# Interface substitutions in a minibinder against SsrA-binding protein

The only tryptophan in this SsrA-binding protein from Planctomycetota lies on a strand within the site studied here. Nearby are a leucine, a glutamate and a basic stretch with two consecutive arginines. The starting binder is a 65-residue, three-helix protein. All structures and binding effects are computed estimates, and none has been tested experimentally.

Target sequence: MAKSSEQPVRGPRIANRKARHDYDIVEVVECGLELVGTEVKSLRAGQAKIDEAYARVRGGEVFLVGATISPYPQAAEAMQHDPTRDRRLLLHRRQIAQLESHVKQKGKTLIPLAVYFKNGWAKCEIGVAVGKKQHDKRQDLRTRDHQREIAREMRRRNR

Starting binder sequence: NTDLEYARRLFERFAEANDGKDPALMEEFLEKLKEFEEADEEGDDDRAYDLKMQMLQMVMEAEAQ

Here is the predicted structure of the unmutated complex.
Amino acid sequence: MAKSSEQPVRGPRIANRKARHDYDIVEVVECGLELVGTEVKSLRAGQAKIDEAYARVRGGEVFLVGATISPYPQAAEAMQHDPTRDRRLLLHRRQIAQLESHVKQKGKTLIPLAVYFKNGWAKCEIGVAVGKKQHDKRQDLRTRDHQREIAREMRRRNR
Amino acid sequence: NTDLEYARRLFERFAEANDGKDPALMEEFLEKLKEFEEADEEGDDDRAYDLKMQMLQMVMEAEAQ
């Protein structure tokens, strides 16, 4: 047996390299990550990118959007997964409610921090994130005023 | 409801991958699905989550075989 290996094959931890640079992370939730057959092999090979991904709460469920898991080269072309498909995150319902409550608050968003395998299970850490750029006083003042004006006009146009 | 639809899609994936190869494993999956339906109806969040994860793991293992 290899050293330290009651788990002889572990996939790499795929981290969102920019997450803590761009955001303050105020809470972390570990989720199950739904994969389809060939995605498991690609993820174990480290062939995924989550830097531009986010999580979205919709219809009482949470989805990982914008994550890329590369095609697996040994699979037949007709059996390949869609590299950018939305992927379901598995959470307790109480956690989904907590995340939904967070995203209703101004300036909070859900971003993936890492994807990995834990005890054979594919997992994704979701961070509740507050953007650091929201605290830039110069940019904040100009953008906020302009965005409020646009939002008001758009509501009036739509009714 | 949405969780039940997801569980049914997991069953379809499992049935296709297992393809009659292991009837005992199919029985196990169906039992978990029944338990999931009960947990969901009772509002037992912890059991429902654990059963979804277990069913998903069975699907991924069957598809890897």
């Amino acid at each position: 047996m290899a050293k330290s290996s009651e788990q002889p094959v572990r996939g790499p931890r795929i981290a969102n390299r920019k997450a803590r640079h761009d955001y303050d992370i105020v809470e972390v939730v570990e989720c199950g990550l739904e994969l389809v057959g060939t995605e498991v092999k690609s993820l174990r090979a480290g062939q995924a990118k989550i830097d531009e991904a986010y999580a979205r709460v919709r219809g009482g469920e949470v989805f990982l959007v914008g994550a890329t898991i590369s095609p697996y080269p040994q699979a037949a072309e007709a059996m390949q997964h869609d590299p950018t498909r939305d992927r379901r995150l598995l959470l307790h319902r109480r956690q989904i409610a907590q995340l939904e409550s967070h995203v209703k608050q101004k300036g909070k968003t859900l971003i993936p921090l890492a994807v990995y395998f834990k005890n054979g299970w594919a997992k994704c850490e979701i961070g509740v994130a507050v953007g650091k750029k929201q605290h830039d006083k110069r940019q904040d003042l100009r953008t906020r005023d302009h965005q409020r004006e646009i939002a008001r006009e758009m509501r009036r146009r739509n009714r | 409801n949405t969780d039940l639809e997801y569980a049914r899609r997991l069953f379809e994936r499992f049935a296709e991958a297992n393809d009659g190869k292991d009837p005992a494993l199919m029985e196990e999956f169906l039992e978990k699905l029944k338990e999931f339906e009960e947990a969901d109806e009772e509002g037992d969040d912890d059991r429902a989550y654990d059963l979804k994860m277990q069913m998903l793991q069975m699907v991924m293992e069957a598809e890897a075989q």

Helix 3 of the binder runs across the site, from target His92, Arg93 and Arg94, past Leu90 and Trp121, to the loop around Val36. Helix 1 lies alongside it, facing target Glu34 and Arg88. Each variant carries substitutions in the binder and is compared with the reference, the best design up to that point.

## The basic patch and the Glu34 loop

The first variant combines D40Q and D46Y. Binder Asp40 forms a salt bridge with target Arg93, while binder Asp46 pairs with target Arg94 and hydrogen-bonds to His92. Relative to the starting design, predicted binding deteriorates. The variant cannot be placed reliably on the target, so its contacts are unknown. Removing two carboxylates from a basic patch is a plausible cause, although neither substitution can be singled out.

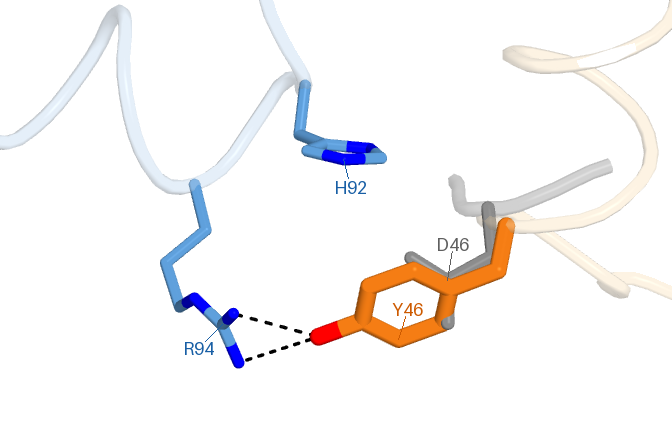
D46Y beside target His92 and Arg94, with the old side chain in gray, the new one in orange and target residues in blue. These views use one predicted model apiece and draw its polar contacts as dashes; only those that persist from model to model count as bonds in the text.

Y6W and R13E both alter helix 1. Binder Tyr6 rests against target Glu34, Arg88 and Leu90. Binder Arg13 forms a salt bridge with target Glu34, hydrogen-bonds to the Leu35 backbone and touches Val36. Taken as a pair, the substitutions appear to disfavor binding in the model. The tryptophan keeps the tyrosine's neighbors and hydrogen-bonds to target Glu34, but the new glutamate finds no stable partner. Charge reversal near an acidic target residue is the likelier liability, though it is not tested alone.

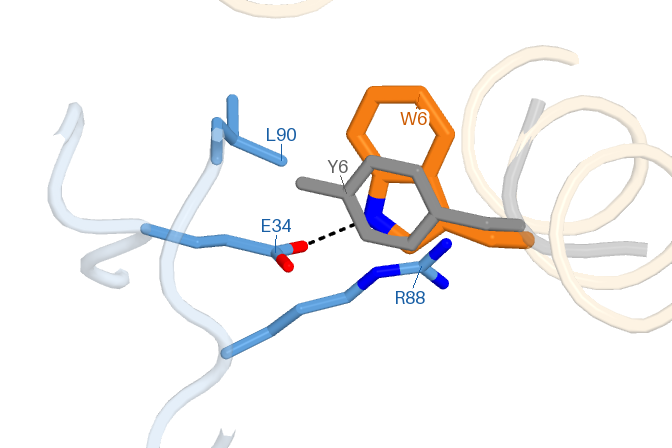
Y6W with target Glu34, Arg88 and Leu90.

R13Q replaces the same arginine with a neutral amide. It comes with L56I, at a binder leucine that lies against target Glu34 and Leu90. The prediction is a much worse binder. No dependable pose emerges. Glutamine cannot form the salt bridge, and β-branched isoleucine suits a helix less well than leucine, so either may contribute. The starting design remains the reference.

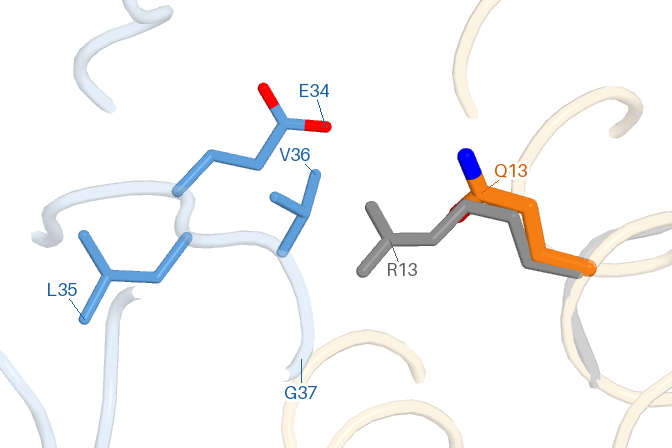
R13Q, overlaid on the reference pose, with target Glu34, Leu35, Val36 and Gly37.

## The two ends of the interface

V59T and M60T lie near the end of helix 3. Binder Val59 has no persistent target contact, and binder Met60 leans on target Leu35. After these substitutions, the binder is expected to gain affinity over the reference. Binder Thr59 also stays clear of the target, and Thr60 only grazes target Leu35, Gly37 and Val40. These contacts do not explain the gain, although a shorter side chain at position 60 may let the helix settle closer. Both threonines are carried forward.

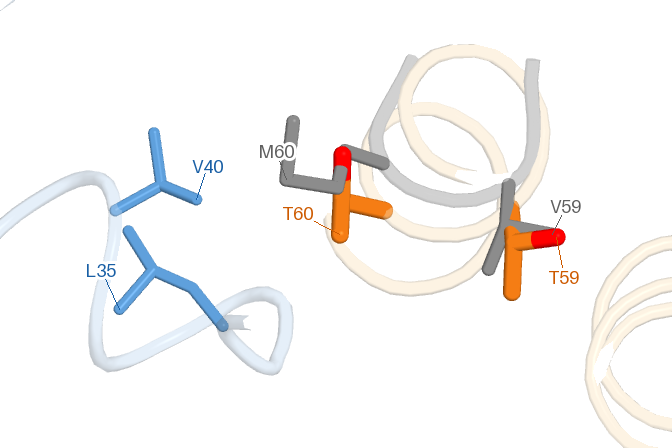
M60T and V59T with target Leu35 and Val40.

At the opposite end, D3N neutralizes a binder aspartate that forms a salt bridge with target Arg93. According to the model, D3N likely enhances binding. The asparagine only brushes that arginine, and binder Leu56 loses contact with target Leu90. However, binder Thr60 now sits against target Val36 and Val40, and the backbone of binder Ala64 hydrogen-bonds to target Lys41. A small shift of the whole binder may therefore be worth more than the lost ion pair. D3N joins the reference.

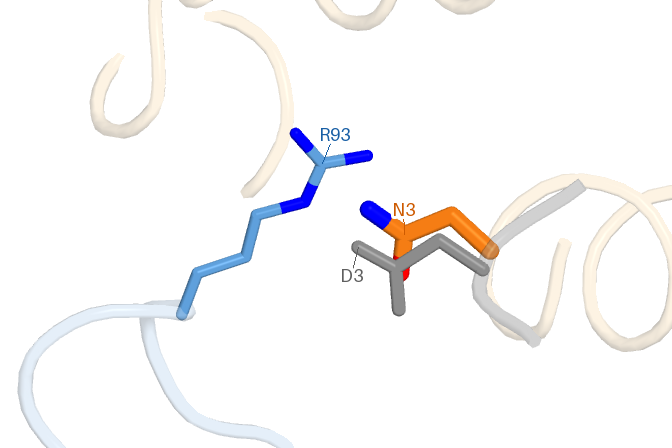
D3N with target Arg93.

## The far end of helix 3

M58L changes a binder methionine with no lasting target contact. Predicted binding is essentially unchanged. The leucine does not engage the target either, consistent with a conservative exchange outside the interface, and it is not retained.

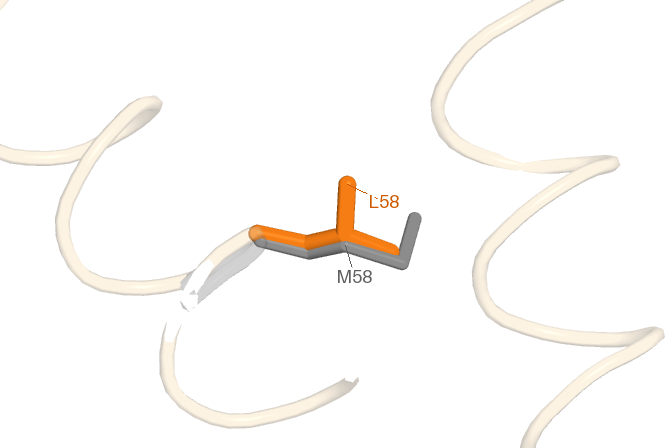
M58L, with no target residue close enough to be drawn.

E63L replaces a binder glutamate that hydrogen-bonds to the backbone of target Gly37. Taken on its own, it appears to disfavor binding strongly in the model. The complex has no reliable geometry. Gly37 lies at the start of a target helix, where exposed backbone NH groups typically welcome a carboxylate, and leucine offers them no acceptor.

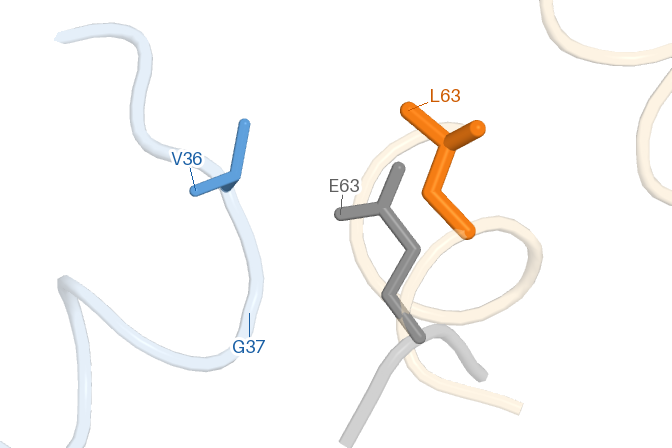
E63L with target Val36 and Gly37.

E63T puts a short polar side chain in place of that glutamate and its bond to target Gly37. The computed result is probably a much worse binder. The threonine scarcely reaches Gly37. Binder Thr60 also leaves target Val36 and Val40, although binder Leu56 regains target Leu90. Polarity alone seems insufficient: the glutamate's reach, its charge or both probably anchor this end of the helix. Glu63 stays.

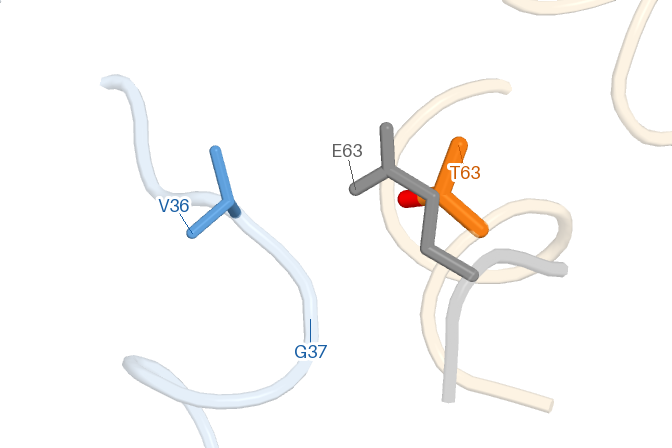
E63T with target Val36 and Gly37.

## The basic patch and the interface face of helix 3

D46N converts the binder carboxylate that engages target His92 and Arg94 into an amide of similar size. After D46N, the binder is predicted to lose affinity relative to the reference. The asparagine hydrogen-bonds to Arg94, but the salt bridge and the His92 bond are gone. Because the shape hardly changes, charge is probably what this position supplies, which also fits the earlier variant containing D46Y.

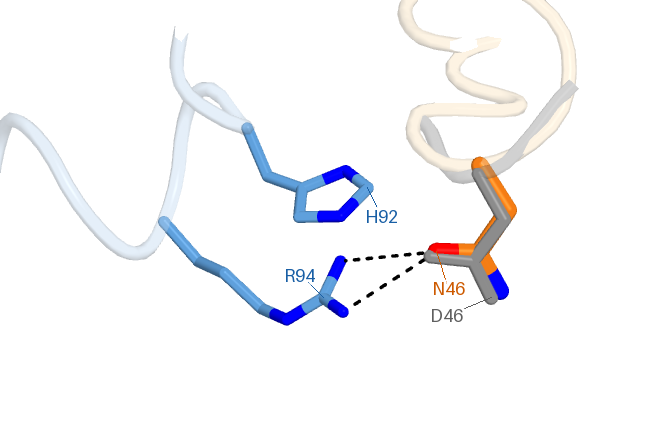
D46N with target His92 and Arg94.

D40G removes the binder side chain paired with target Arg93, and the accompanying L56V shortens the leucine that touches target Glu34. The model indicates that the pair likely diminishes binding. The glycine makes no steady contact, while the valine touches target Glu34 and Leu90. Binder Gln57 gains a hydrogen bond to the target Gly120 backbone, but binder Thr2 and Tyr6 lose their packing against target Glu61 and Leu90, respectively. The missing salt bridge and the lower helix propensity of both new residues are possible causes, and neither substitution is kept.

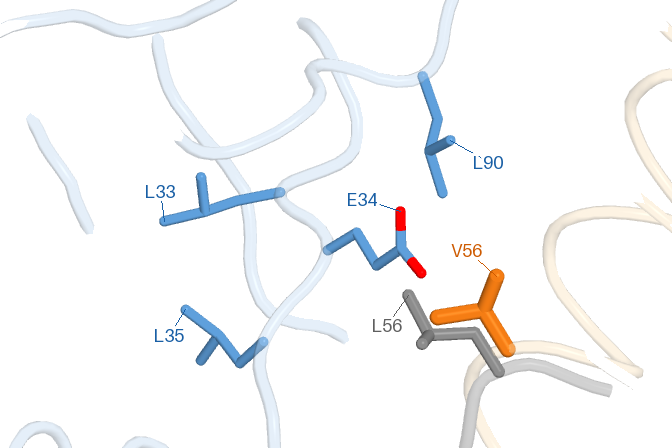
L56V with target Leu33, Glu34, Leu35 and Leu90.

T60S removes a methyl group from the binder threonine that rests on target Val36 and Val40. Relative to the reference, predicted binding deteriorates sharply. The serine no longer packs against the valines and only skims target Leu35, and renewed contact between binder Leu56 and target Leu90 does not compensate. Read with the earlier replacement of methionine, this suggests a shallow hydrophobic spot that suits a compact side chain but needs some nonpolar surface.

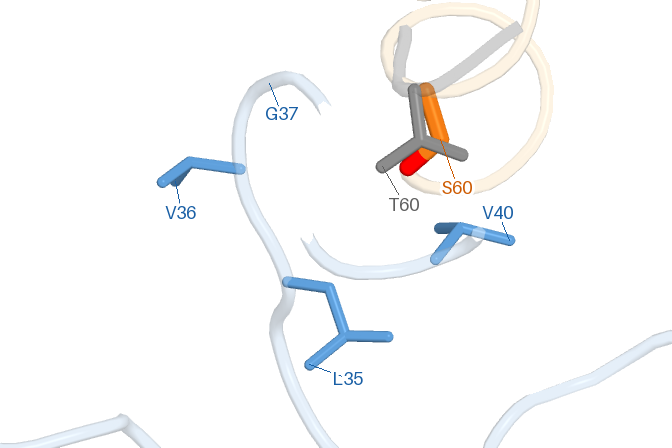
T60S with target Leu35, Val36, Gly37 and Val40.

L56W enlarges the binder leucine that lies against target Glu34. By itself, it appears to disfavor modeled binding by a wide margin. No trustworthy pose is obtained. An indole may be too bulky where helix 3 passes close to the target. The isoleucine and valine variants imply no benefit from β-branching either, though each carries a second substitution.

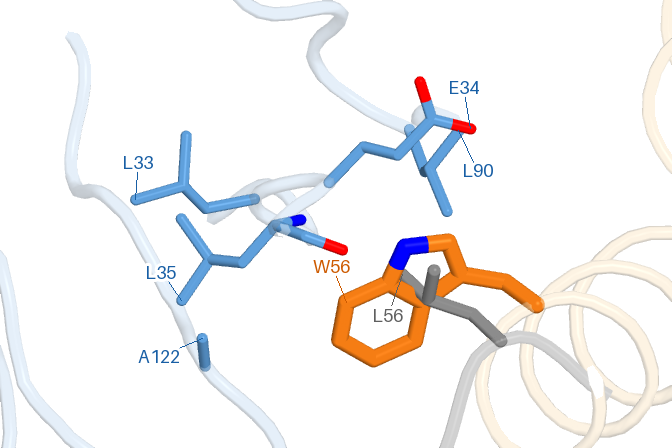
L56W with target Leu33, Glu34, Leu35, Leu90 and Ala122.

## Helix 2 and the approach to Arg93

L25A shortens a leucine in binder helix 2 that has no sustained target contact. The model marks it as probably a neutral change. The alanine also lies outside the interface, which likely explains the indifference. The reference keeps Leu25.

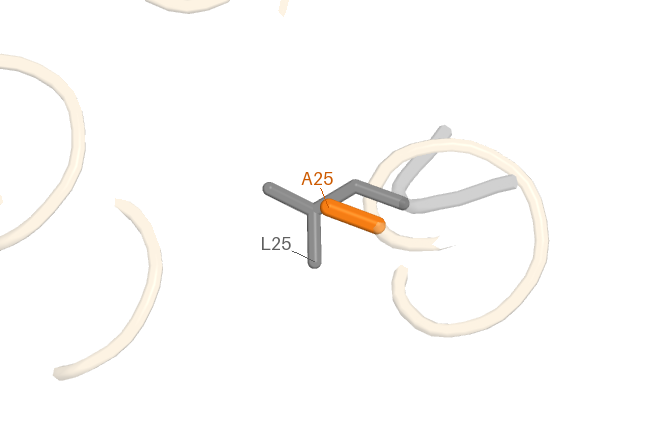
L25A, with no target residue near enough to be shown.

N3R and D45S are introduced together. Binder Asn3 lightly touches target Arg93. Binder Asp45 lies against target His92 and Arg93, hydrogen-bonds to the backbone of Arg93 and Arg94, and forms a salt bridge with Arg94. After these substitutions, a large loss of affinity is expected. The new arginine presses against target Arg93, bringing like charges together. Binder Ser45 hydrogen-bonds to target Arg94 and, through its backbone, to His92, but cannot form the salt bridge. Both substitutions make the binder more positive beside a basic patch, and their effects cannot be separated.

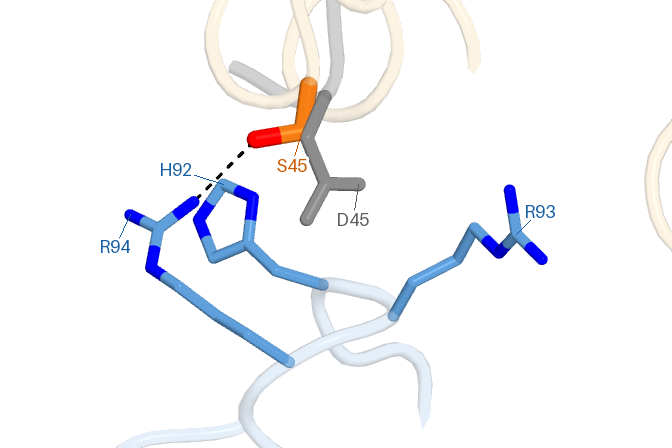
D45S with target His92, Arg93 and Arg94.

## Helix 1 and the Trp121 edge

Y6L replaces the binder tyrosine that, in the current reference, hydrogen-bonds to target Glu34 and lies against Glu34, Arg88 and Leu90. By the model's estimate, Y6L likely enhances binding. The leucine keeps only the Leu90 contact, but other parts of helix 1 close in: binder Thr2 meets target Gly60, binder Asn3 meets target Arg93, and binder Arg9 meets target Arg88. A smaller aliphatic side chain may let the helix seat better, in keeping with the lack of benefit from the variant containing Y6W. Y6L is carried forward.

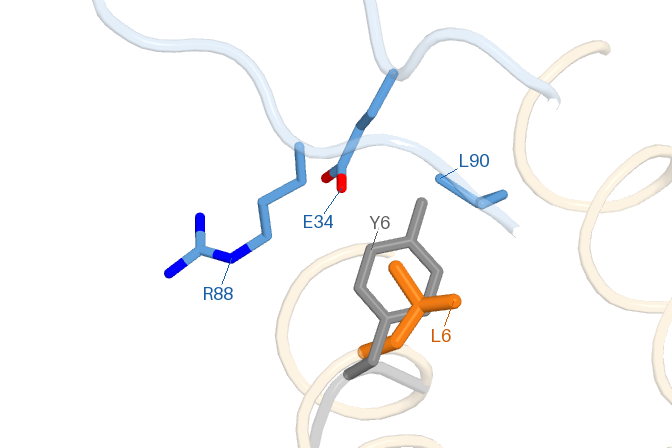
Y6L with target Glu34, Arg88 and Leu90.

R9H changes a binder arginine that forms a salt bridge with target Glu34 but also lies against the like-charged target Arg88. Predicted binding persists at about the reference level. The histidine hydrogen-bonds to Glu34, and binder Leu6 gains contact with Arg88. Losing an attraction and a repulsion together may roughly cancel. Arg9 is retained.

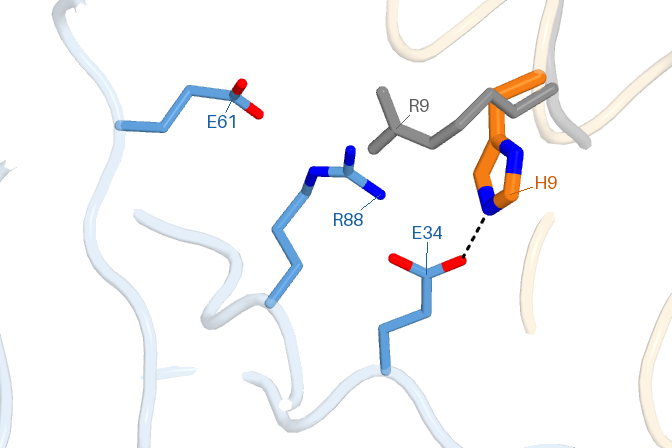
R9H with target Glu34, Glu61 and Arg88.

D50E lengthens a binder aspartate that rests against target Trp121. Taken on its own, it appears binding-neutral in the model. The glutamate makes only marginal contact with the ring, suggesting that this peripheral contact contributes little. The reference is unchanged.

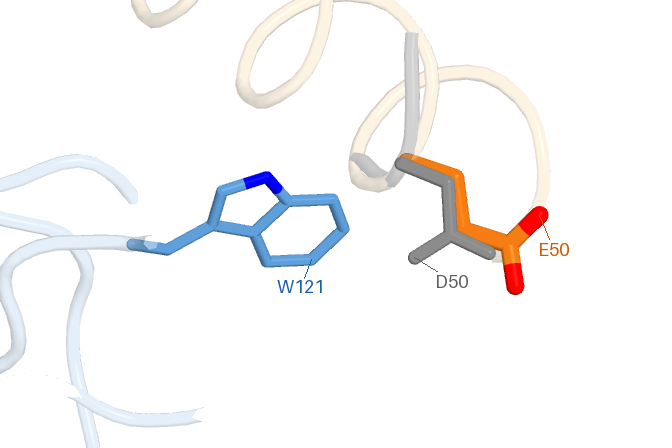
D50E with target Trp121.

## The resulting interface

The best design overall carries D3N, Y6L, V59T and M60T. It is predicted to bind far better than the starting design, and its interface is modeled with confidence.

Final binder sequence: NTNLELARRLFERFAEANDGKDPALMEEFLEKLKEFEEADEEGDDDRAYDLKMQMLQMTTEAEAQ

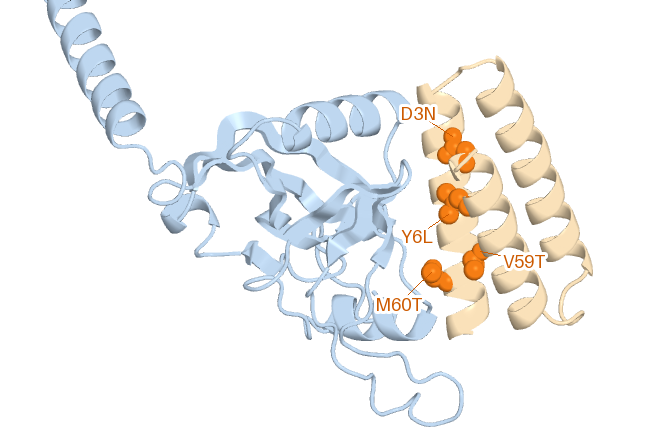
The final complex, with the target in pale blue, the binder in pale orange and side chains that differ from the start as orange spheres.

The predictions favor carboxylates facing target His92, Arg93 and Arg94. The evidence is direct for binder Asp46 and comes from paired substitutions for Asp40 and Asp45. Binder position 3 is an exception, where neutral asparagine is preferred to aspartate. In the center, binder Tyr49 and Met53 cover target Leu90, and binder Met53 and Gln57 meet target Trp121, although these positions are never varied.

Around the target's Glu34 loop, the predictions favor binder Glu63 reaching the Gly37 backbone and binder Thr60 set against Val36 and Val40. Binder Arg13 also seems worth keeping for its salt bridge with target Glu34, on the evidence of paired substitutions. Leucine is the best side chain tried at binder positions 6 and 56, while positions 9, 25, 50 and 58 tolerate the replacements examined. The changes the predictions advise against are a large aromatic at 56, serine at 60, leucine or threonine at 63, and loss of the acids at 40, 45 and 46 that face the target's arginines.